# Side-chain swaps in a minibinder against DsrE

The site on the bacterial sulfur reduction protein DsrE posed a mixed chemical problem. A binder had to cover a largely nonpolar helical surface, satisfy the backbone hydrogen-bonding groups of a neighboring strand, and accommodate both acidic and basic side chains. A 70-residue minibinder was varied against this site by a script, with each round compared against the best design so far, called the reference. All structures and effects on binding were computed, and none was tested by experiment.

Target sequence: MVKVQEPVKESFVILCASGFDHVARAKSALMFAALAAAAEYHTVVYCIQQGVDIMVRGAIQEYEKEHPSKPSLSQRLKEALDEGVEILCCSQTMENKGLTEEDLIEGARVSGAMTLIDITVDAKGVLCF

Starting binder sequence: QSRAERIERIIKSNPEQKELLELFVKMLELLKKSGSGKPPVFTVDADDDDDDDDEFIARFLKQMIKALES

The predicted pose of the binder on its target:
């Protein structure tokens, strides 16, 4: 059997605390994440606070019925996911909001606070939105 | 698609933020070359609002680029 060994990528973290309370900032978080991933960083968007709300299944679509915009938040999210951005949602925030992993979009996962510490210690850069 | 093509596509789909995104790409390139010690960490101003988060971010990126080039 031949082993295929892929090169280790540097990582970049986007901490996203903004959601429907500050959509322009949430869009920027996803835009920078997509660009870091396109630049071949292993890129993580870690969502806390209101940032978790935009990862709830159907939530962006419901928001956009009342708030059409260009570029849309759904477009930013799709671009980030298409570039391979990994999306993590803080487990404490999820618990406080009464959410479970089944409530999240595909492409998002629940993660604990120690994971945030571990990924930021290893990251080449961290941007907070 | 190549790395350069993916970057260009994202920048072109965001024409009003082109200069900001070009600064971010420049910082990312310098950061890869750096191999230096502690990575930069910064926070976008989380409050307010209205105004131009892009100017705030651009200022941080210019400062980071300057530090990485020195």
């Amino acid at each position: 059997m031949v082993k295929v060994q892929e090169p280790v990528k540097e990582s970049f973290v986007i901490l996203c605390a903004s959601g429907f309370d500050h959509v322009a900032r949430a869009k920027s978080a996803l835009m920078f994440a997509a660009l870091a991933a396109a630049a071949e960083y292993h890129t993580v968007v870690y969502c806390i606070q209101q940032g978790v709300d935009i990862m709830v299944r159907g939530a962006i679509q419901e928001y956009e019925k009342e708030h059409p915009s260009k570029p849309s938040l759904s477009q930013r999210l799709k671009e980030a996911l298409d570039e391979g951005v990994e999306i993590l949602c803080c487990s404490q925030t999820m618990e406080n909001k009464g959410l479970t992993e089944e409530d999240l979009i595909e492409g998002a996962r629940v993660s604990g606070a120690m994971t945030l510490i571990d990924i930021t210690v290893d990251a080449k850069g961290v941007l907070c939105f | 698609q190549s790395r350069a093509e993916r970057i260009e596509r994202i920048i072109k789909s965001n024409p009003e933020q082109k200069e900001l995104l070009e600064l971010f790409v420049k910082m990312l390139e310098l950061l890869k070359k750096s191999g230096s010690g502690k990575p930069p960490v910064f926070t976008v101003d989380a409050d307010d609002d209205d105004d131009d988060d892009d100017e705030f971010i651009a200022r941080f990126l210019k400062q980071m680029i300057k530090a990485l080039e020195s």

In the starting model, the binder's first two helices covered a nonpolar patch that included target Phe12, Met31, Phe32 and Leu35. A short binder strand and the following loop paired with the backbone of target Val126 and Cys128. Salt bridges joined binder Arg6 and Arg9 to target Glu83, and binder Asp53, in the third helix, to target Arg25.

## Round 1: V44A

V44A gave a poorer predicted binder than the starting design. Binder Val44, in the loop just after the strand, had rested against target Phe129 and formed a backbone hydrogen bond with Cys128. Alanine kept that bond and touched target Arg25 but lost Phe129, suggesting that a methyl group supplied too little nonpolar surface here.

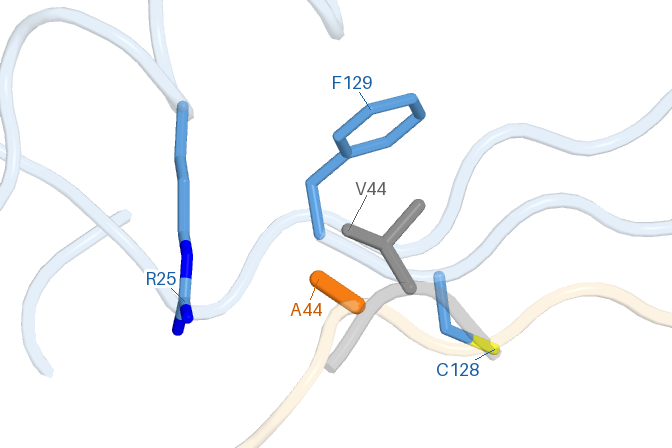
The V44A swap is shown with the old side chain in gray, the new one in orange, and target Arg25, Cys128 and Phe129 in blue. The close-ups each come from a single predicted structure, whose polar contacts are dashed; the discussion ignores those that don't recur across predictions.

## Round 2: D48S

Predicted binding was essentially unchanged by D48S. Binder Asp48, a loop residue, had only grazed target His22 and Arg25, and serine made no lasting contact, while binder Asp50 came against target Ala24. The carboxylate at position 48 appeared to contribute little, and the starting design remained the reference.

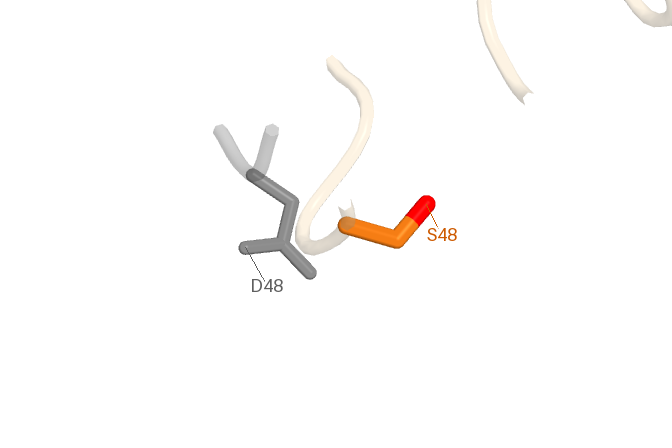
The D48S swap is shown with no target residue near enough to be drawn.

## Round 3: V44L

V44L was predicted to strengthen binding. Like valine, binder Leu44 met target Phe129 and bonded to the Cys128 backbone, but it also reached Arg25. Elsewhere, binder Asp50 gained contact with target His22. The longer leucine probably filled the space between the aromatic ring and the arginine more completely. This design became the reference.

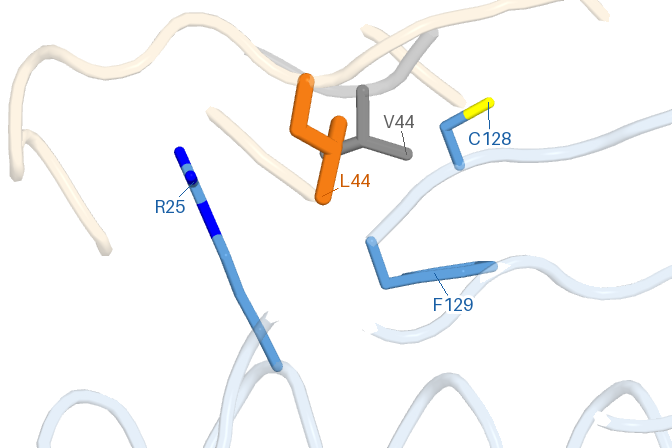
The V44L swap is shown beside target Arg25, Cys128 and Phe129.

## Round 4: I10V/L44A/A46S

The combination I10V/L44A/A46S was a poorer predicted binder and was set aside. In the first helix, binder Val10 kept isoleucine's contacts with target Ala34, Leu35 and Glu83. In the loop, Ala44 retained leucine's partners, and both it and Ser46 gained hydrogen bonds involving backbone atoms with target Arg25, which Ala46 had only brushed.

Binder Arg6 traded its salt bridge with target Glu40 and its packing against Glu83 for hydrogen bonds to the Ala37 and Glu83 backbones, and binder Leu31 left target Phe12. Lost bulk at position 44 would fit round 1, but the swaps were not separated here.

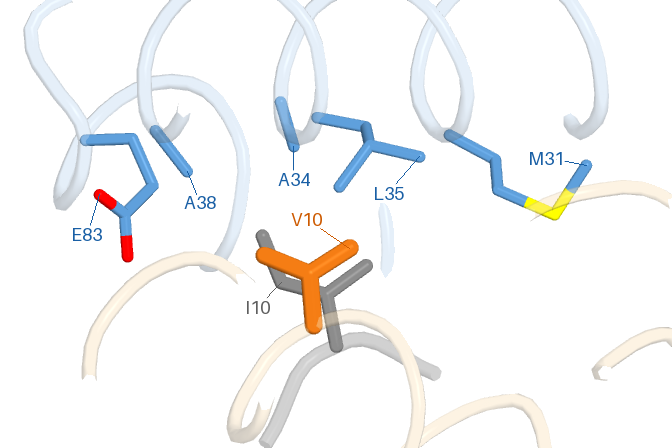
The I10V swap is shown with target Met31, Ala34, Leu35, Ala38 and Glu83.

## Round 5: K62Q

K62Q made no appreciable difference to predicted binding. Neither lysine nor glutamine at this position in the binder's third helix engaged the target consistently, which probably explained the tolerance. Binder Asp50 lost its contact with target His22 at no evident cost, and the reference was retained.

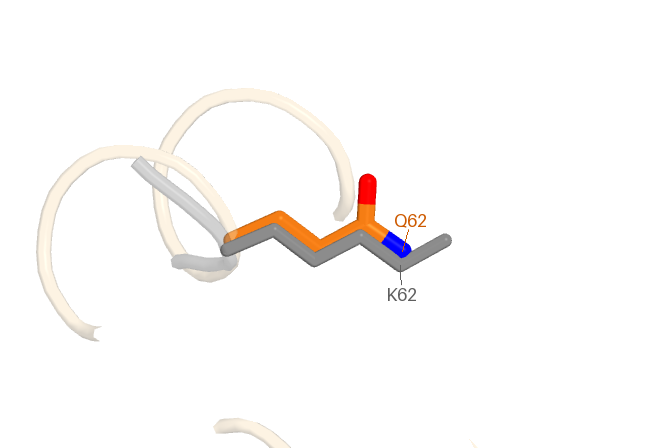
The K62Q swap is shown without target residues, as none lay close enough.

## Round 6: I7L/F42Y/D50G

Together, I7L/F42Y/D50G were predicted to weaken binding severely. Binder Leu7 preserved the first helix's contacts with target Leu35, Ala38 and Ala39. On the binder strand, Tyr42 kept the backbone bond to target Val126 but lost the one to Cys128, along with phenylalanine's packing against Leu127 and Phe129. In the third helix, Gly50 gave up aspartate's hydrogen bond and contact with target His22.

Binder Ser13 also lost its hydrogen bond to target Glu79, and binder Phe24 parted from target Ala36. The tyrosine hydroxyl may have been poorly suited to its nonpolar surroundings, and glycine may have loosened the helix, but neither cause was isolated. None of the swaps was kept.

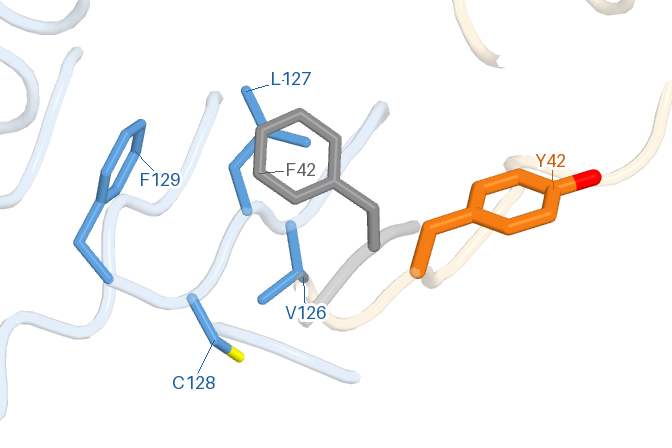
The F42Y swap is shown alongside target Val126, Leu127, Cys128 and Phe129.

## Round 7: F42I

With F42I, the design was a poorer predicted binder, so the reference stood. Binder Ile42 maintained the backbone pairing with target Val126 and Cys128 and still touched Leu127, but it no longer reached Phe129. Contacts of binder Leu31 with target Phe12 and binder Asp50 with target His22 also disappeared. Nonpolar character alone seemed insufficient, perhaps because the shorter, β-branched isoleucine lacked the necessary reach.

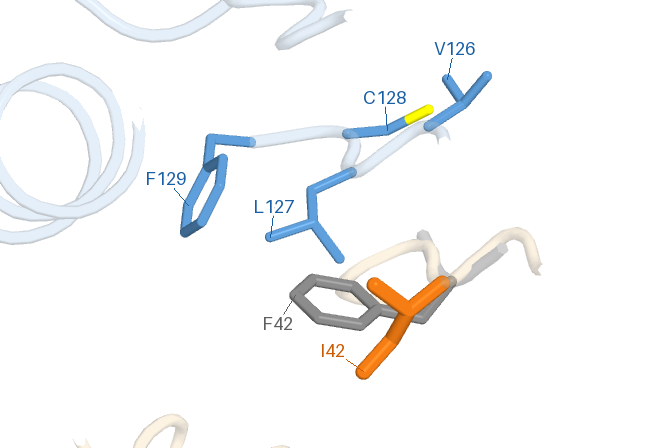
The F42I swap is shown against the target strand from Val126 to Phe129.

## Round 8: L20W

L20W produced a far poorer predicted binder and was discarded. Binder Leu20, in the second helix, had lain against target Phe32, and tryptophan added Met31 to that contact. Binder Leu28 gained target Ala39, but binder Phe24 lost Ala36, binder Leu31 lost Phe12, and the salt bridge from binder Arg6 to Glu40 broke. The bulky indole may have shifted the helix on the target, gaining local contact at the expense of the wider fit.

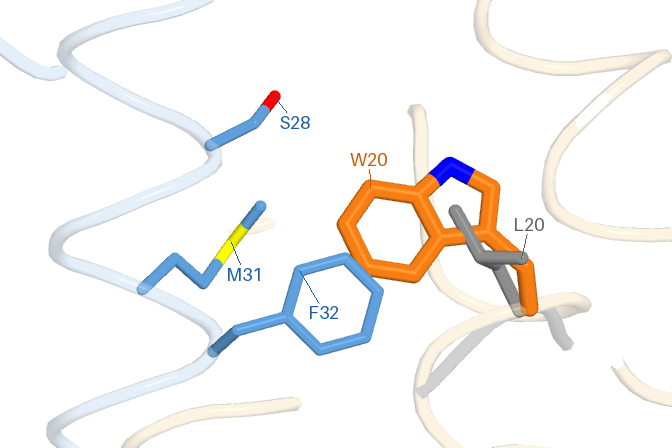
The L20W swap is shown near target Ser28, Met31 and Phe32.

## Round 9: D45S

D45S left predicted binding about where it had been, and the swap was not adopted. This binder loop position formed a backbone hydrogen bond with target Arg25 as either aspartate or serine, so its negative charge appeared dispensable. Binder Leu31 again lost target Phe12, this time without a clear penalty.

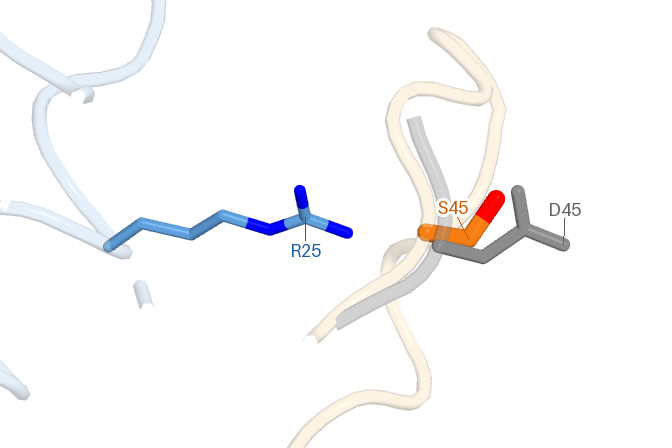
The D45S swap is shown next to target Arg25.

## Round 10: I10V/T43V/D54M

I10V/T43V/D54M yielded a better predicted binder. Binder Val10 still met target Ala34, Leu35 and Glu83, and Val43, on the binder strand, lay against target Cys128 as threonine had. In the third helix, Met54 lightly touched target Ser28, whereas Asp54 had made no persistent contact. Binder Arg6 and Leu31 changed contacts just as in round 4.

These contacts did not clearly explain the gain. Valine at position 43 might have better suited the fairly nonpolar cysteine, and removing Asp54 might have eased repulsion in a very acidic binder segment, but no swap could be credited alone. All three joined Leu44 in the new reference.

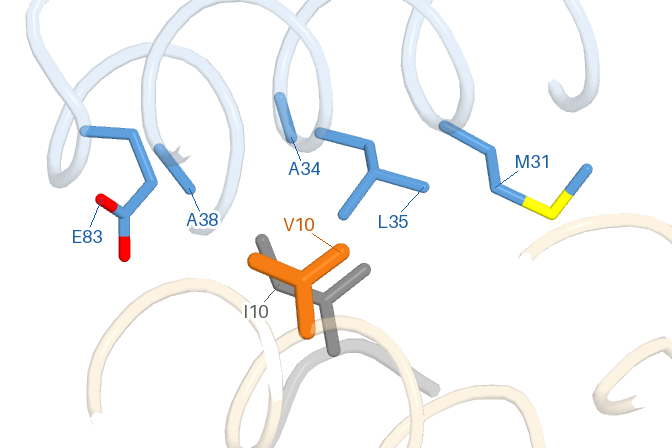
The I10V swap is shown among target Met31, Ala34, Leu35, Ala38 and Glu83.

## Round 11: Q17M

The Q17M variant was a comparable predicted binder and did not replace the reference. In the loop between the binder's first two helices, glutamine and methionine each leaned on target Met31. Exchanging the amide for a thioether brought no new partner, suggesting little to gain from a less polar side chain here.

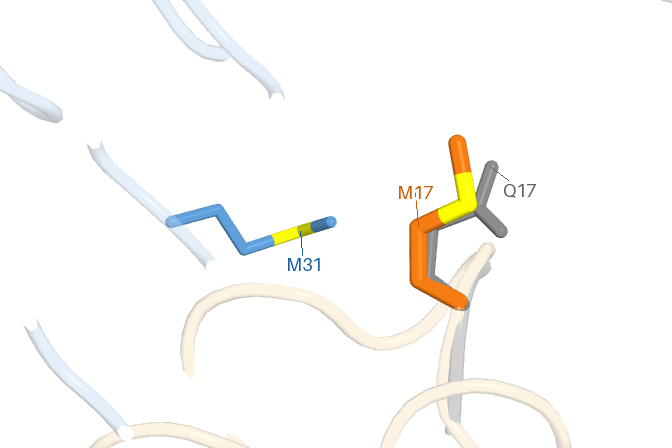
The Q17M swap is shown with target Met31.

## Round 12: R3A

R3A was predicted neither to strengthen nor to weaken binding noticeably. Binder Arg3, early in the first helix, had contacted target Ala39 and Glu40, whereas alanine touched only Glu40. A backbone hydrogen bond between binder Ser13 and target Arg76 was also lost. These interactions appeared to matter little, although Arg3 stayed in the reference.

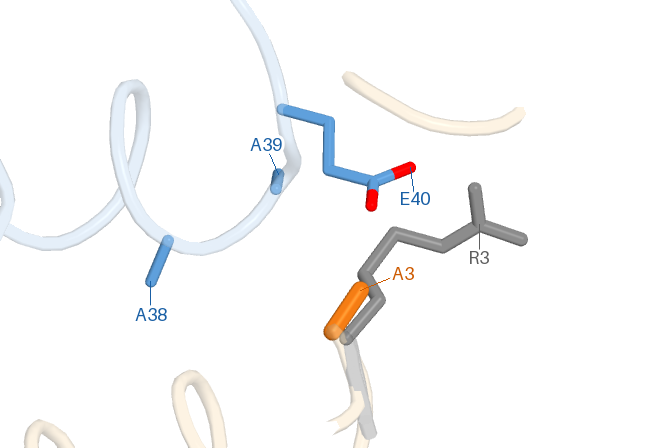
The R3A swap is shown beside target Ala38, Ala39 and Glu40.

## Round 13: D45W

D45W was predicted to weaken binding greatly and was rejected. Binder Trp45 lay against target Cys128 and gave up the backbone hydrogen bond with Arg25, which binder Asp47 took over. Binder Pro40 lost its contact with target Gly125 and its backbone bond to Val126, and binder Phe42 separated from target Leu127. Since serine had been tolerated, the likely cause was the bulk of the indole disturbing the adjacent strand pairing.

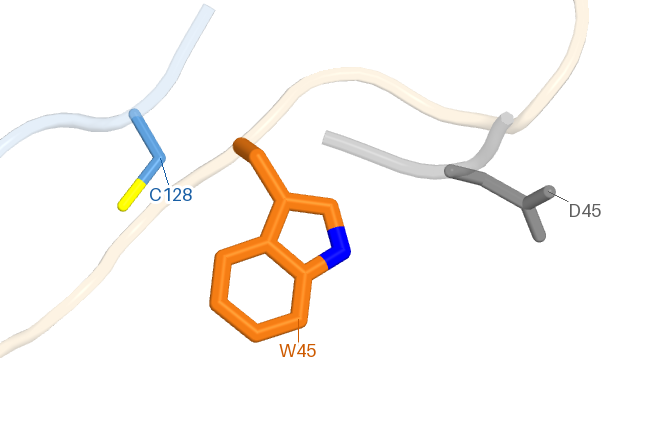
The D45W swap is shown near target Cys128, with the old binder superimposed on the new pose.

## Round 14: D53Q

A poorer predicted binder resulted from D53Q. Binder Asp53 had formed a salt bridge from the third helix to target Arg25, which the neutral glutamine scarcely reached. Binder Pro39 gained contact with target Gly125 and binder Leu44 gained a backbone hydrogen bond with Arg25, but binder Phe42 lost its backbone bond to target Val126. The charge pair probably helped anchor this side of the interface, and Asp53 was retained.

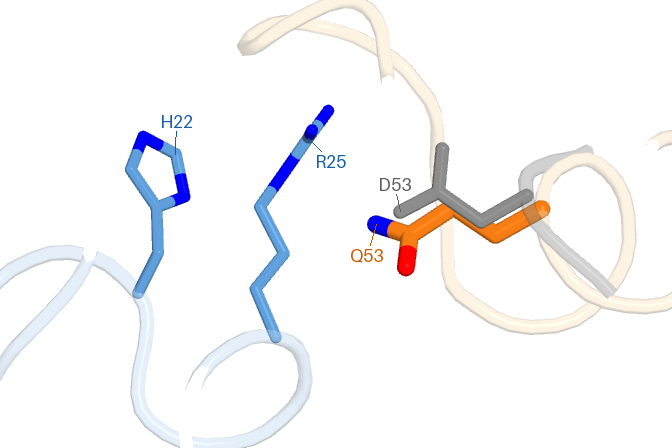
The D53Q swap is shown with target His22 and Arg25.

## Round 15: F42M

F42M was predicted to strengthen binding and was carried into the reference. Binder Met42 preserved phenylalanine's backbone bonds to target Val126 and Cys128 and its contacts with Leu127 and Phe129. The only gain was the backbone bond between binder Leu44 and target Cys128, which earlier models had also shown, so the contacts offered limited explanation. A flexible, unbranched side chain may have reached Phe129, as isoleucine and tyrosine had not, while letting the strands settle together more easily than a rigid ring did.

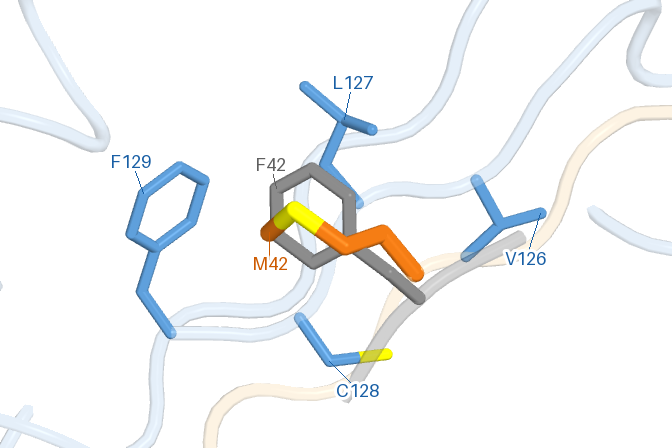
The F42M swap is shown against target Val126, Leu127, Cys128 and Phe129.

## Round 16: L44A

L44A made the design a far poorer predicted binder, and leucine was kept. Binder Ala44 still touched target Arg25 and Phe129 and bonded to the Cys128 backbone, while binder Ile57 gained contact with Phe129. The identity of the partners therefore did not account for the drop. Alanine presumably buried much less surface against them, consistent with the predicted order of leucine over valine over alanine.

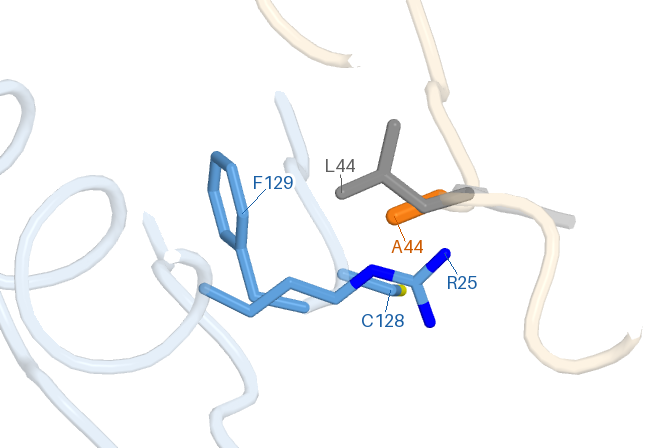
The L44A swap is shown with target Arg25, Cys128 and Phe129.

## Final design: I10V/F42M/T43V/V44L/D54M

The best design overall came from round 15. It was a far better predicted binder than the starting design, and its interface was modeled with confidence.

Final binder sequence: QSRAERIERVIKSNPEQKELLELFVKMLELLKKSGSGKPPVMVLDADDDDDDDMEFIARFLKQMIKALES

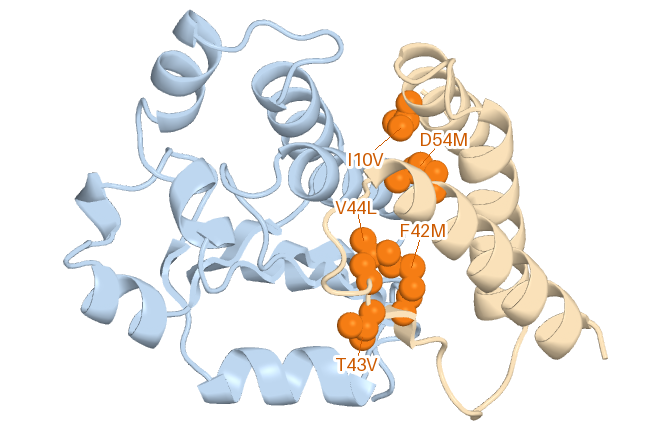
The whole final complex is shown with the target in pale blue, the binder in pale orange, and side chains that differ from the start as orange spheres.

The predictions favored a binder strand paired with target Val126 and Cys128 and supported by nonpolar side chains of sufficient reach. Methionine did best at binder position 42, against target Leu127 and Phe129, and leucine at position 44, against target Arg25 and Phe129. An acidic residue at binder position 53 was preferred opposite Arg25, while Val10, Val43 and Met54 were favored only as a set.

On the target's nonpolar patch, the modeled interface rested on binder Ile7, Val10, Leu20, Leu21, Phe24 and Leu28, with Arg6 and Arg9 pairing with target Glu83, although most of these were never varied alone. Binder positions 3, 17, 48 and 62 tolerated the swaps tried, and position 45 accepted serine. The predictions argued against alanine at 44, isoleucine and possibly tyrosine at 42, loss of the charge at 53, and tryptophan at 20 or 45.